Designing a nanobody against a Pseudomonadota response regulator

The target is a response regulator from Pseudomonadota, possibly a single domain of it: MARKHILIVDDSPTDVQALTDQLGQIGDFEISVATDGEEGVKKANDLLPDLILMDIVMPGMNGFRATREITRTEKTAHIPVLIVTTKEQMSDNIWAIRQGACGFLNKPVDLQELKPLVEEALA

The starting nanobody, numbered sequentially along its chain like the target: QVQLQESGGGSVQAGGSLRLSCVASGSDGRLILTDWYRQAPGKQRELVAGISNDGDILYGDFVKGRFTISRDNAKNTVYLQMDSLKPEDTAVYYCAAKYQKESGLVNSYWGHGTQVTVSS

The predicted pose of the binder on its target:
């Protein structure tokens, strides 16, 4: 069974539900959720998902640090991280890419933008 | 596909200067970021300087005004001017570039590195 596993790291239940619904339109995925950066890093390590969707602004450890921790740790460094956030300034997206993210999307997320990113990241 | 070629490395005395060049050939979507990193033996790779497609510039804390990054779009080249060099600047310097594909996915490309050696 090659069911892909996606971890959503986002402290907003509304945004988590929206992403889960959109992912369901793309494919049949196993979904796990973390509500802050520390939990996200722990679950990346414990669950080894195939893809992580990471919000930047969260209580505690932010998404920049969480992305860096995941991409700089040998066990989890292979996992693609896509940033999904409300920030629209290019500098935030560039900093996330420097931390090791492999893509970014701005909320509210458009399925037409999300689908090709998810499919190529999981390919 | 993108290939990055660094040049301009070499040996200099402390207090000297070098100018590194990173020439990009090929394409893989839109260039969004070009960075210089360095790695000394036994140390982790660290950011030296970076320039985004919008022209935003970032320097590593250790630079303290001694280095200047610049870009010549006509030559697809990013430069790192290194002045007031110190022995602790001795490292292999790598050019890295990030390109965003139409899907939105970002691919990273790395050069092979150029050695910089600063003698006391």
């Amino acid at each position: 069974m090659a069911r892909k596993h996606i971890l959503i790291v986002d402290d907003s239940p509304t945004d988590v539900q929206a992403l889960t619904d959109q992912l369901g339109q793309i494919g049949d995925f196993e979904i796990s959720v973390a509500t802050d950066g520390e939990e996200g890093v722990k679950k990346a390590n414990d669950l080894l998902p195939d893809l992580i969707l990471m919000d930047i602004v969260m209580p505690g450890m932010n998404g920049f640090r969480a992305t860096r921790e995941i991409t700089r740790t040998e066990k989890t460094a292979h996992i693609p991280v896509l940033i999904v956030t409300t920030k629209e300034q290019m500098s935030d997206n560039i900093w996330a890419i420097r931390q090791g993210a492999c893509g970014f999307l701005n909320k509210p997320v458009d399925l037409q933008e999300l689908k090709p990113l998810v499919e190529e990241a999981l390919a | 596909q993108v290939q990055l070629q660094e040049s301009g490395g070499g040996s200099v005395q402390a207090g000297g200067s070098l100018r590194l060049s990173c020439v990009a050939s090929g394409s893989d979507g839109r260039l969004i970021l070009t960075d210089w990193y360095r790695q000394a033996p036994g140390k982790q790779r660290e950011l030296v300087a970076g320039i985004s497609n919008d022209g935003d510039i970032l320097y590593g804390d250790f630079v303290k005004g001694r280095f200047t990054i610049s870009r010549d779009n006509a030559k697809n080249t990013v430069y790192l001017q290194m002045d007031s060099l110190k022995p602790e600047d001795t490292a292999v310097y790598y050019c890295a570039a990030k390109y965003q594909k139409e899907s939105g996915l970002v691919n990273s490309y790395w050069g092979h590195g150029t050695q910089v050696t600063v003698s006391s």

All structures and binding effects here are predictions from a computer model, not measurements.

1. The binder's N53, in CDR2, only grazes the target's M90, while S103, in CDR3, rests against target P116 and hydrogen-bonds to E120. Does the N53V, S103W variant retain less predicted affinity than the starting design, our first baseline? Yes, far less. The model cannot place it on the target with confidence. Tryptophan may be too bulky for a spot where a small hydroxyl meets a glutamate, but N53V could share the blame. The baseline stands.

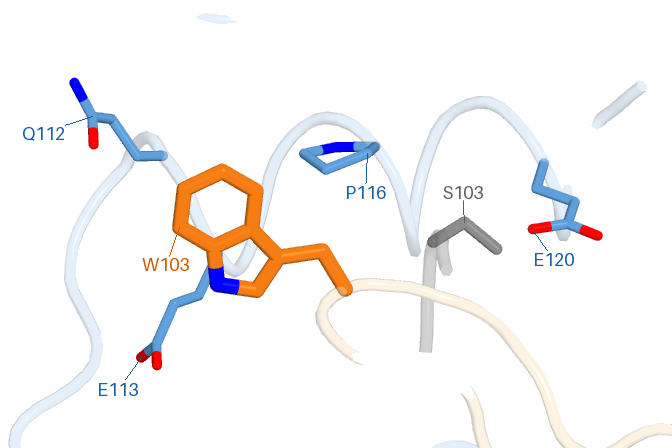
S103W near target Q112, E113, P116 and E120, with the old side chain in gray, the new one in orange and target residues in blue. These views use one predicted model apiece and draw its polar contacts as dashes; the text goes by what most predictions agree on, which may be fewer bonds.

2. Say we engineer L33P and S103T into the binder, changing a CDR1 leucine that lies against the target's helical I94 and R98, and the serine that bonds to E120. Is the prediction a gain, a loss or no real change in binding? A large loss, with no reliable model of the complex, so neither mutation is kept. Threonine preserves the hydroxyl, whereas proline removes a backbone NH and restricts the chain. That makes L33P the likelier cause, though it is not tested alone.

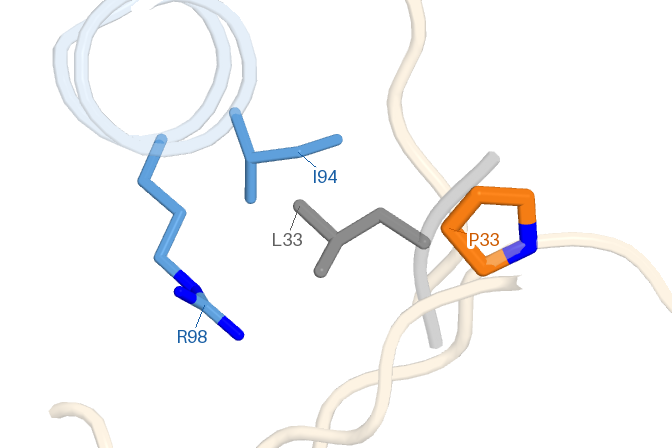
L33P beside target I94 and R98, with the variant laid onto the earlier design's pose.

3. The binder's L105, in CDR3, sits against the target's loop residue C102 and the helical L117, E120 and A121. Is the binder predicted to bind better with L105Y? Yes, better, and L105Y enters the baseline. The tyrosine touches C102, E120 and A121; L117 drops out of this model but returns in later ones. No new contact accounts for the gain. Perhaps the broad ring covers this largely nonpolar patch well, while its hydroxyl tolerates a polar edge.

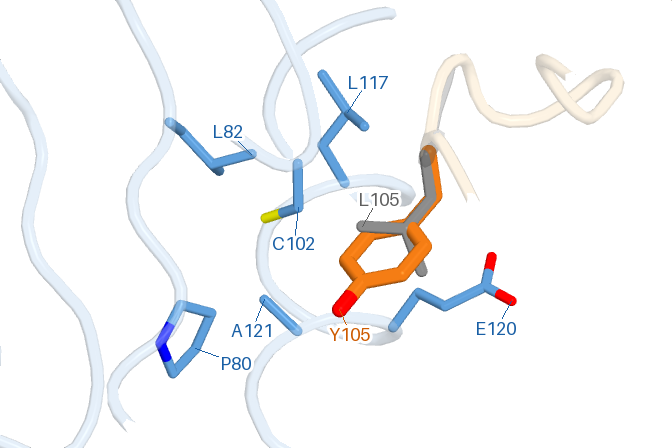
L105Y among target P80, L82, C102, L117, E120 and A121.

4. In the binder, I32 of CDR1 contacts the target's I97, and L58 of CDR2 contacts target W95 and R98. Does the I32L, L58V variant show enhanced predicted affinity over the baseline? Yes, enhanced, and both mutations are carried forward. L32 still meets I97, while the shorter V58 reaches only R98. The binder's framework L47 now settles against W95 and R98, its K101 packs against E120, and its L33 leaves I94. Trimming position 58 may let the framework approach the target helix, but neither mutation can be credited separately.

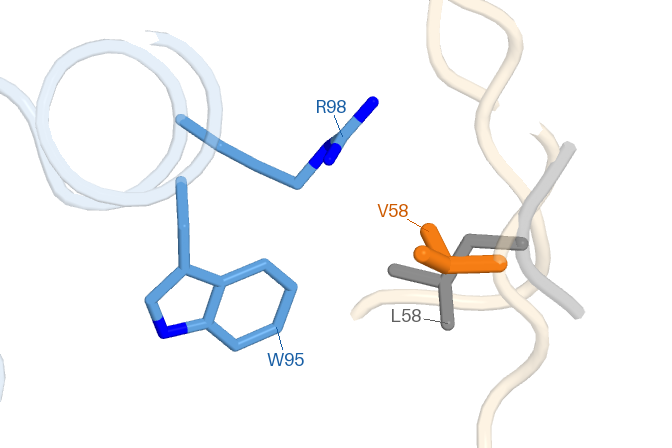
L58V beside target W95 and R98.

5. The binder's S103 touches target P116 and hydrogen-bonds to E120, and its Y105 lies across C102, L117, E120 and A121. What is the predicted binding consequence of S103K with Y105R? Sharply reduced binding, and the baseline is unchanged. No dependable pose emerges. Positive charges might seem to suit the nearby glutamate, but these long, flexible side chains probably replace neither a short hydrogen bond nor a ring on a nonpolar surface.

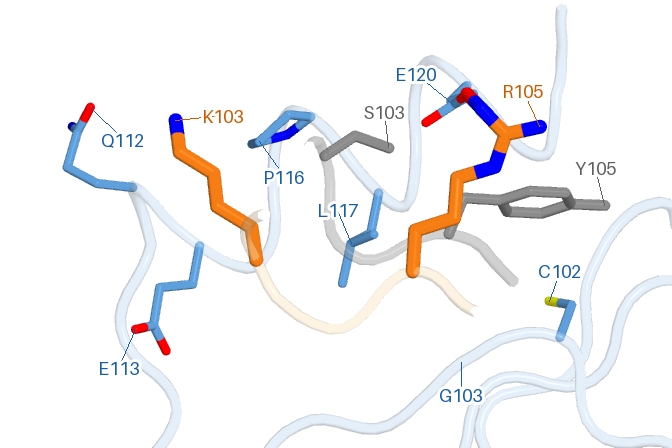
Y105R and S103K near target C102, G103, Q112, E113, P116, L117 and E120.

6. The binder's L33 now leans on the target's R98, and S103 still meets P116 and E120. Does the L33F, S103V variant retain less predicted affinity than the baseline? Yes, much less, so it is set aside. F33 reaches target I94, I97 and R98, but the binder's L47 loses W95 and R98. V103 keeps P116 and, lacking a hydroxyl, cannot bond to E120. Either the missing bond or a ring that props the framework away could be responsible. Extra contacts at one position need not improve the whole interface.

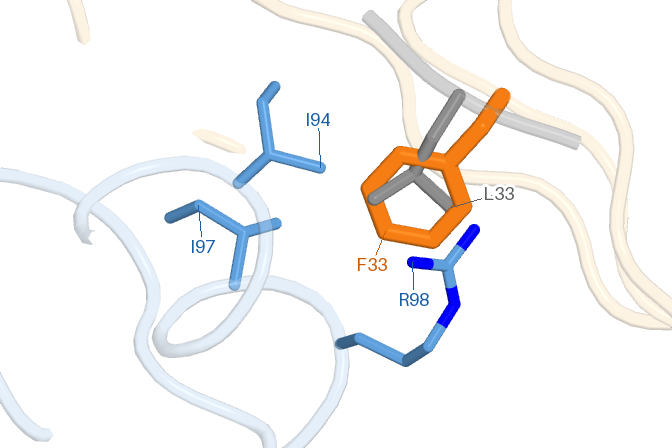
L33F beside target I94, I97 and R98.

7. Say we engineer L33A and K98R into the binder. L33 rests on the target's R98, while the binder's own K98, in CDR3, lies against target I97 and hydrogen-bonds to its backbone. Should we expect a gain, a loss or no real change in binding? A predicted gain, and both mutations join the baseline. A33 only brushes target I94 and R98. The new arginine stays against I97 without the hydrogen bond, and binder L47 loses touch with target R98. The contacts do not explain the improvement, though they suggest that a large side chain at 33 is dispensable.

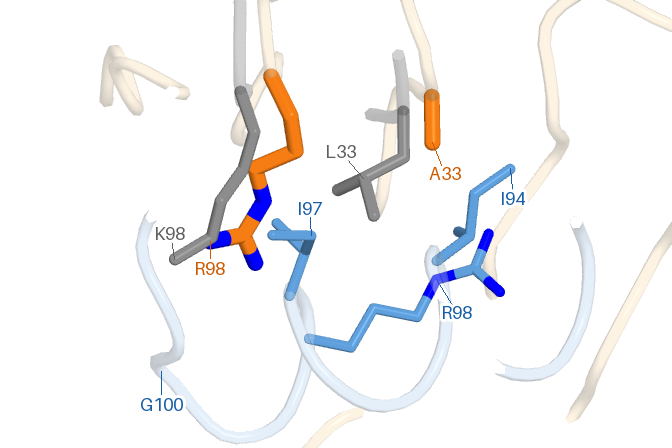
L33A and K98R near target I94, I97, R98 and G100.

8. The binder's S103 continues to pair with target P116 and E120. Is the binder predicted to bind better with S103K alone? No, far worse, and serine stays. The lysine forms a salt bridge with a different target glutamate, E113, and the binder shifts. Its L32 meets I94, its G104 makes a backbone hydrogen bond with target F104, and Q44 replaces R45 as the partner of target R72. Meanwhile, binder K101 loses its packing and salt bridge with E120. The new bonds apparently cannot make up for releasing E120 at both 101 and 103.

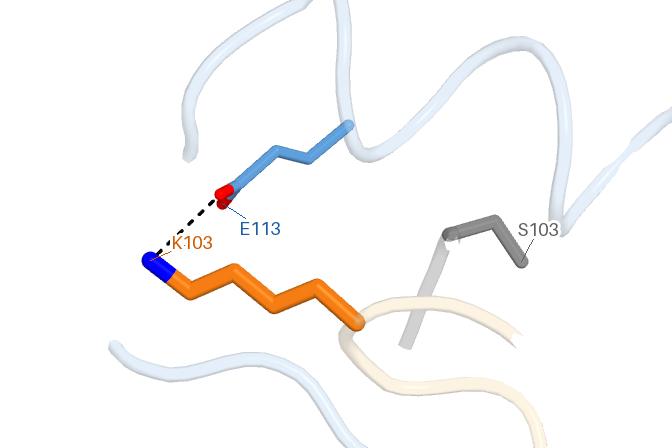
S103K beside target E113, with the old binder laid onto the new pose.

9. The binder's I51, in CDR2, has only a faint contact with target R98, whereas Y105 covers C102, L117, E120 and A121. Does the I51R, Y105H variant show enhanced predicted affinity? No, it is greatly diminished, and the baseline holds. R51 remains marginal, and H105 keeps C102 and E120 but loses the nonpolar L117 and A121. The binder also loses Y37's hydrogen bond to the target R98 backbone, K101's packing on E120 and S103's on P116. Histidine may be too small and polar here, although an arginine near target R98 could also be unfavorable.

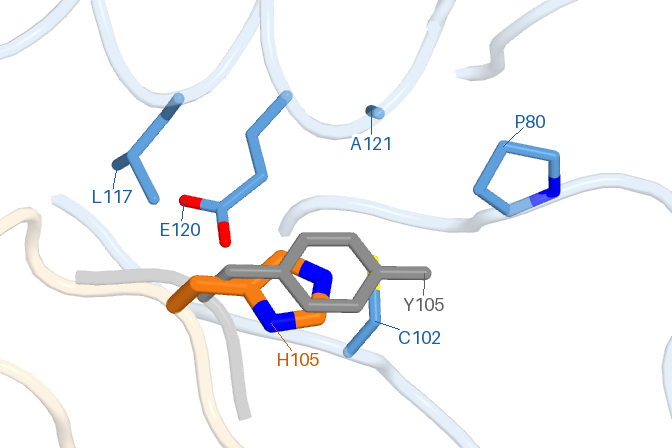
Y105H among target P80, C102, L117, E120 and A121.

10. The binder's D56, in CDR2, just skims the target's S91. What does D56N do to predicted binding? It leaves it essentially unaltered, and the baseline keeps aspartate. N56 skims S91 in the same way. The charge probably matters little because this position lies at the rim of the interface.

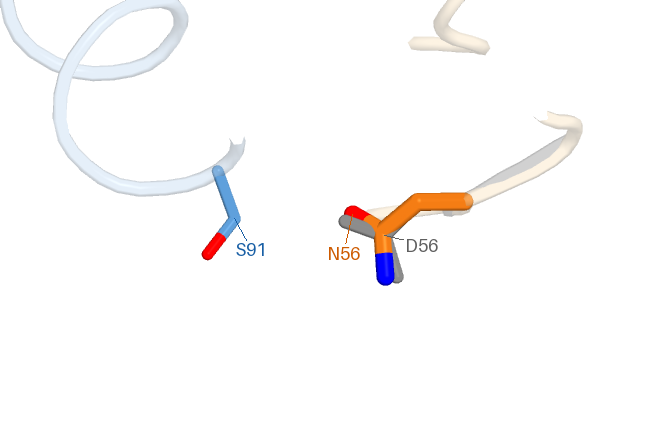
D56N beside target S91.

11. The binder's G104, between S103 and Y105 in CDR3, lightly touches target C102, G103 and L117. Does the G104P variant retain less predicted affinity than the baseline? Yes, far less, and it is dropped. The model finds no convincing placement. Glycine permits backbone angles that proline forbids and takes up little room, so it probably lets its neighbors reach their sites despite making little contact itself.

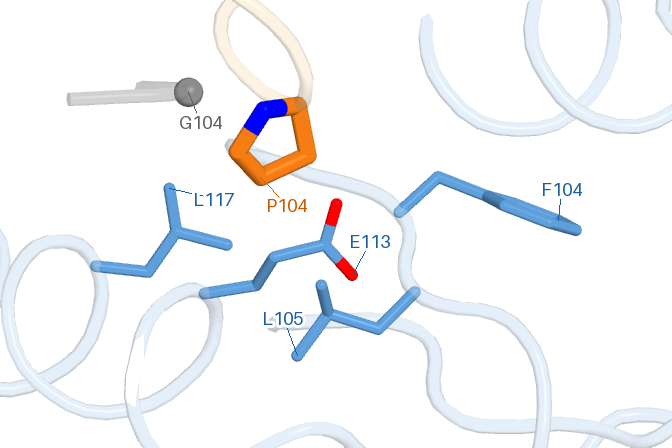
G104P near the target's F104, L105, E113 and L117.

12. Say we engineer Y105E into the binder, replacing the ring that lies on target C102, L117, E120 and A121. Does the model predict a gain, a loss or no real change in binding? A large loss, so tyrosine remains. The variant has no trustworthy pose. Glutamate would put a negative charge on a mostly nonpolar patch and next to the target's E120, both plausible penalties.

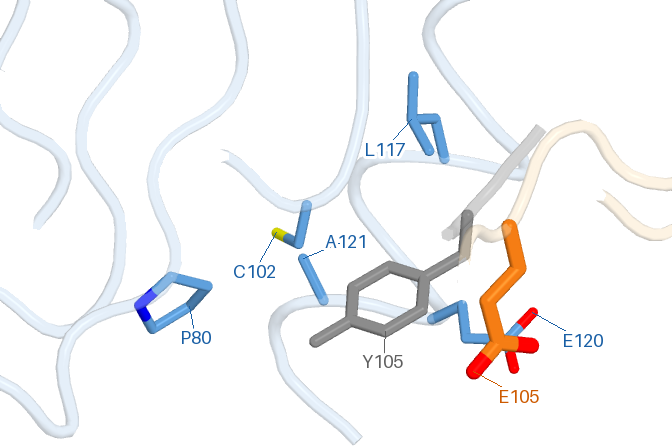
Y105E near target P80, C102, L117, E120 and A121, with the variant laid onto the earlier design's pose.

13. The binder's S103 holds target P116 and E120, while Y105 occupies the patch from C102 to A121. Is the binder predicted to bind better with S103T and Y105L? No, about the same, and the baseline is retained. T103 keeps the hydrogen bond to E120 and packs against both it and P116. L105 touches the same residues as the tyrosine, though binder K101 no longer packs on E120. A small hydroxyl at 103 and a hydrophobic side chain at 105 thus seem sufficient. Since tyrosine outdid leucine in trial 3, either threonine compensates or the intervening mutations have narrowed that advantage.

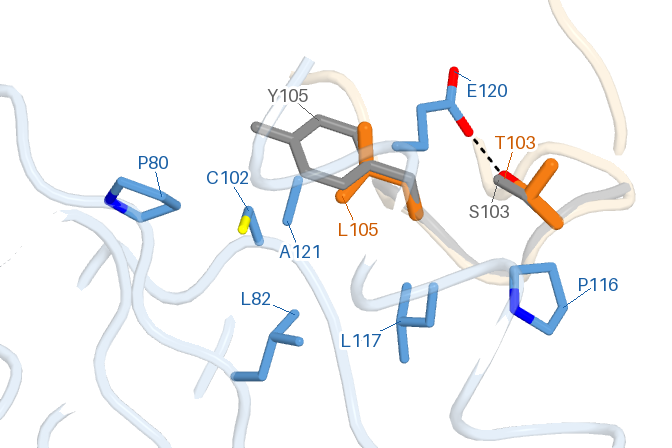
Y105L and S103T among target P80, L82, C102, P116, L117, E120 and A121.

14. The binder's V58 is now only just in contact with target R98, and Y105 lies against C102, L117, E120 and A121. Does the V58W, Y105M variant show enhanced predicted affinity over the baseline? No, it is strongly diminished, and neither mutation is adopted. The complex cannot be modelled with confidence. Methionine resembles the tolerated leucine, so suspicion falls more on tryptophan crowding the region where binder L47 meets target W95, but the two effects are not separated.

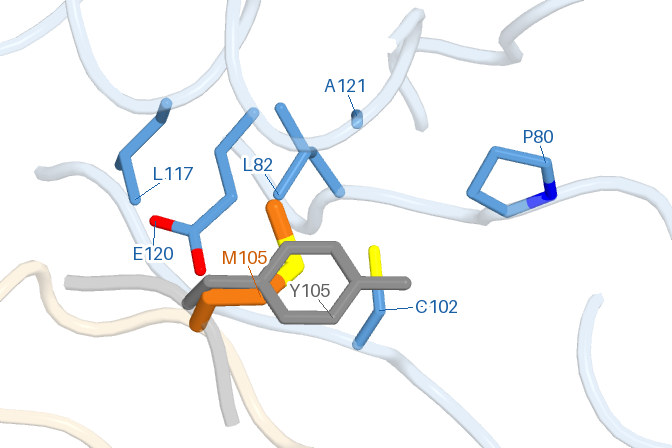
Y105M among target P80, L82, C102, L117, E120 and A121.

15. The binder's D35, in CDR1, packs against the target's R98 and forms a salt bridge with it, while Y105 sits on C102, L117, E120 and A121. What is the predicted consequence of D35T with Y105F? Greatly reduced binding, leaving the baseline as it is. No credible pose is found. Phenylalanine removes only a hydroxyl, which leucine also lacks, whereas threonine removes the charge that pairs with R98. The lost salt bridge is therefore the more likely cause.

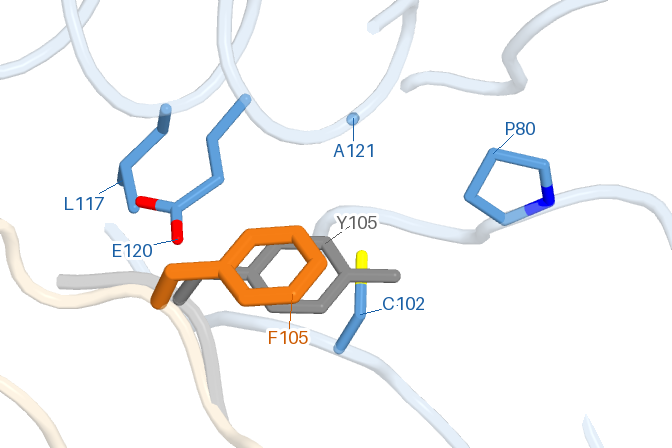
Y105F among target P80, C102, L117, E120 and A121.

16. The binder's D35 makes that salt bridge to target R98, and G104 lies lightly against target C102, G103 and L117. Does the D35L, G104P variant retain less predicted affinity than the baseline? Yes, much less, and it is not kept. Its position on the target is again uncertain. Leucine cannot form the salt bridge, but G104P alone causes a large predicted loss, so this trial says little about position 35.

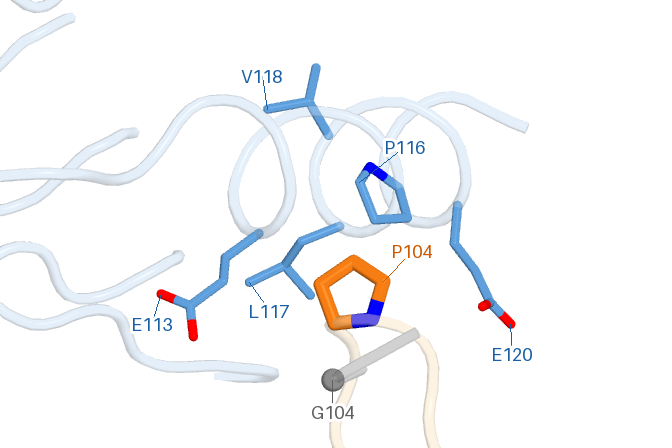
G104P near target E113, P116, L117, V118 and E120, with the variant laid onto the earlier design's pose.

The best design overall is the baseline reached in trial 7, carrying I32L, L33A, L58V, K98R and L105Y. It is predicted to bind far better than the starting design, with a confidently modelled interface. Its sequence is: QVQLQESGGGSVQAGGSLRLSCVASGSDGRLLATDWYRQAPGKQRELVAGISNDGDIVYGDFVKGRFTISRDNAKNTVYLQMDSLKPEDTAVYYCAARYQKESGYVNSYWGHGTQVTVSS

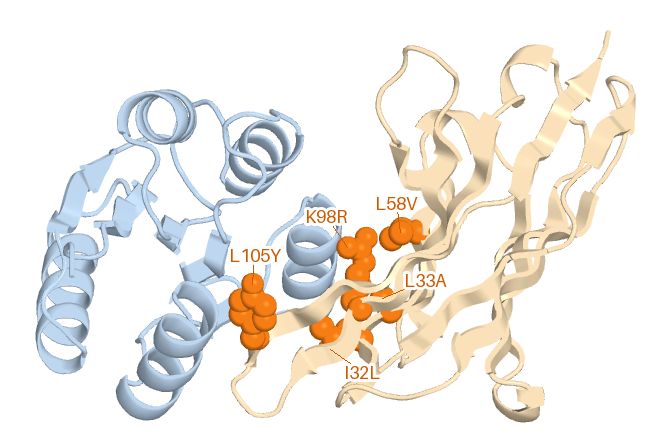
The final complex, with the target in pale blue, the binder in pale orange and side chains that differ from the start as orange spheres.

The predictions favor a binder that holds the target around both E120 and R98. On the E120 side, CDR3 supplies a salt bridge from K101 and a hydrogen bond from a small hydroxyl residue at 103, serine or apparently threonine. Position 104 does best as glycine. Position 105 suits tyrosine or leucine against target C102, L117, E120 and A121, and binder V106 packs on I97 and C102 while bonding to the C102 backbone.

On the other side, the predictions favor keeping binder D35 paired with the target's R98, although no trial changes it alone. The framework contributes too: Y37 bonds to the target R98 backbone, L47 rests on W95, and Q44 and R45 bond to R72. The binder's R98 lies against target I97, and its L32 ends up against target F104. Modest side chains at 33 and 58 accompany predicted gains, while position 56 appears indifferent to losing its charge.

The clearest things to avoid, each predicted to be costly on its own, are lysine at 103, proline at 104 and glutamate at 105. Proline or phenylalanine at 33, tryptophan at 58, tryptophan or valine at 103, and arginine or histidine at 105 are also suspect, though each is seen only alongside another mutation.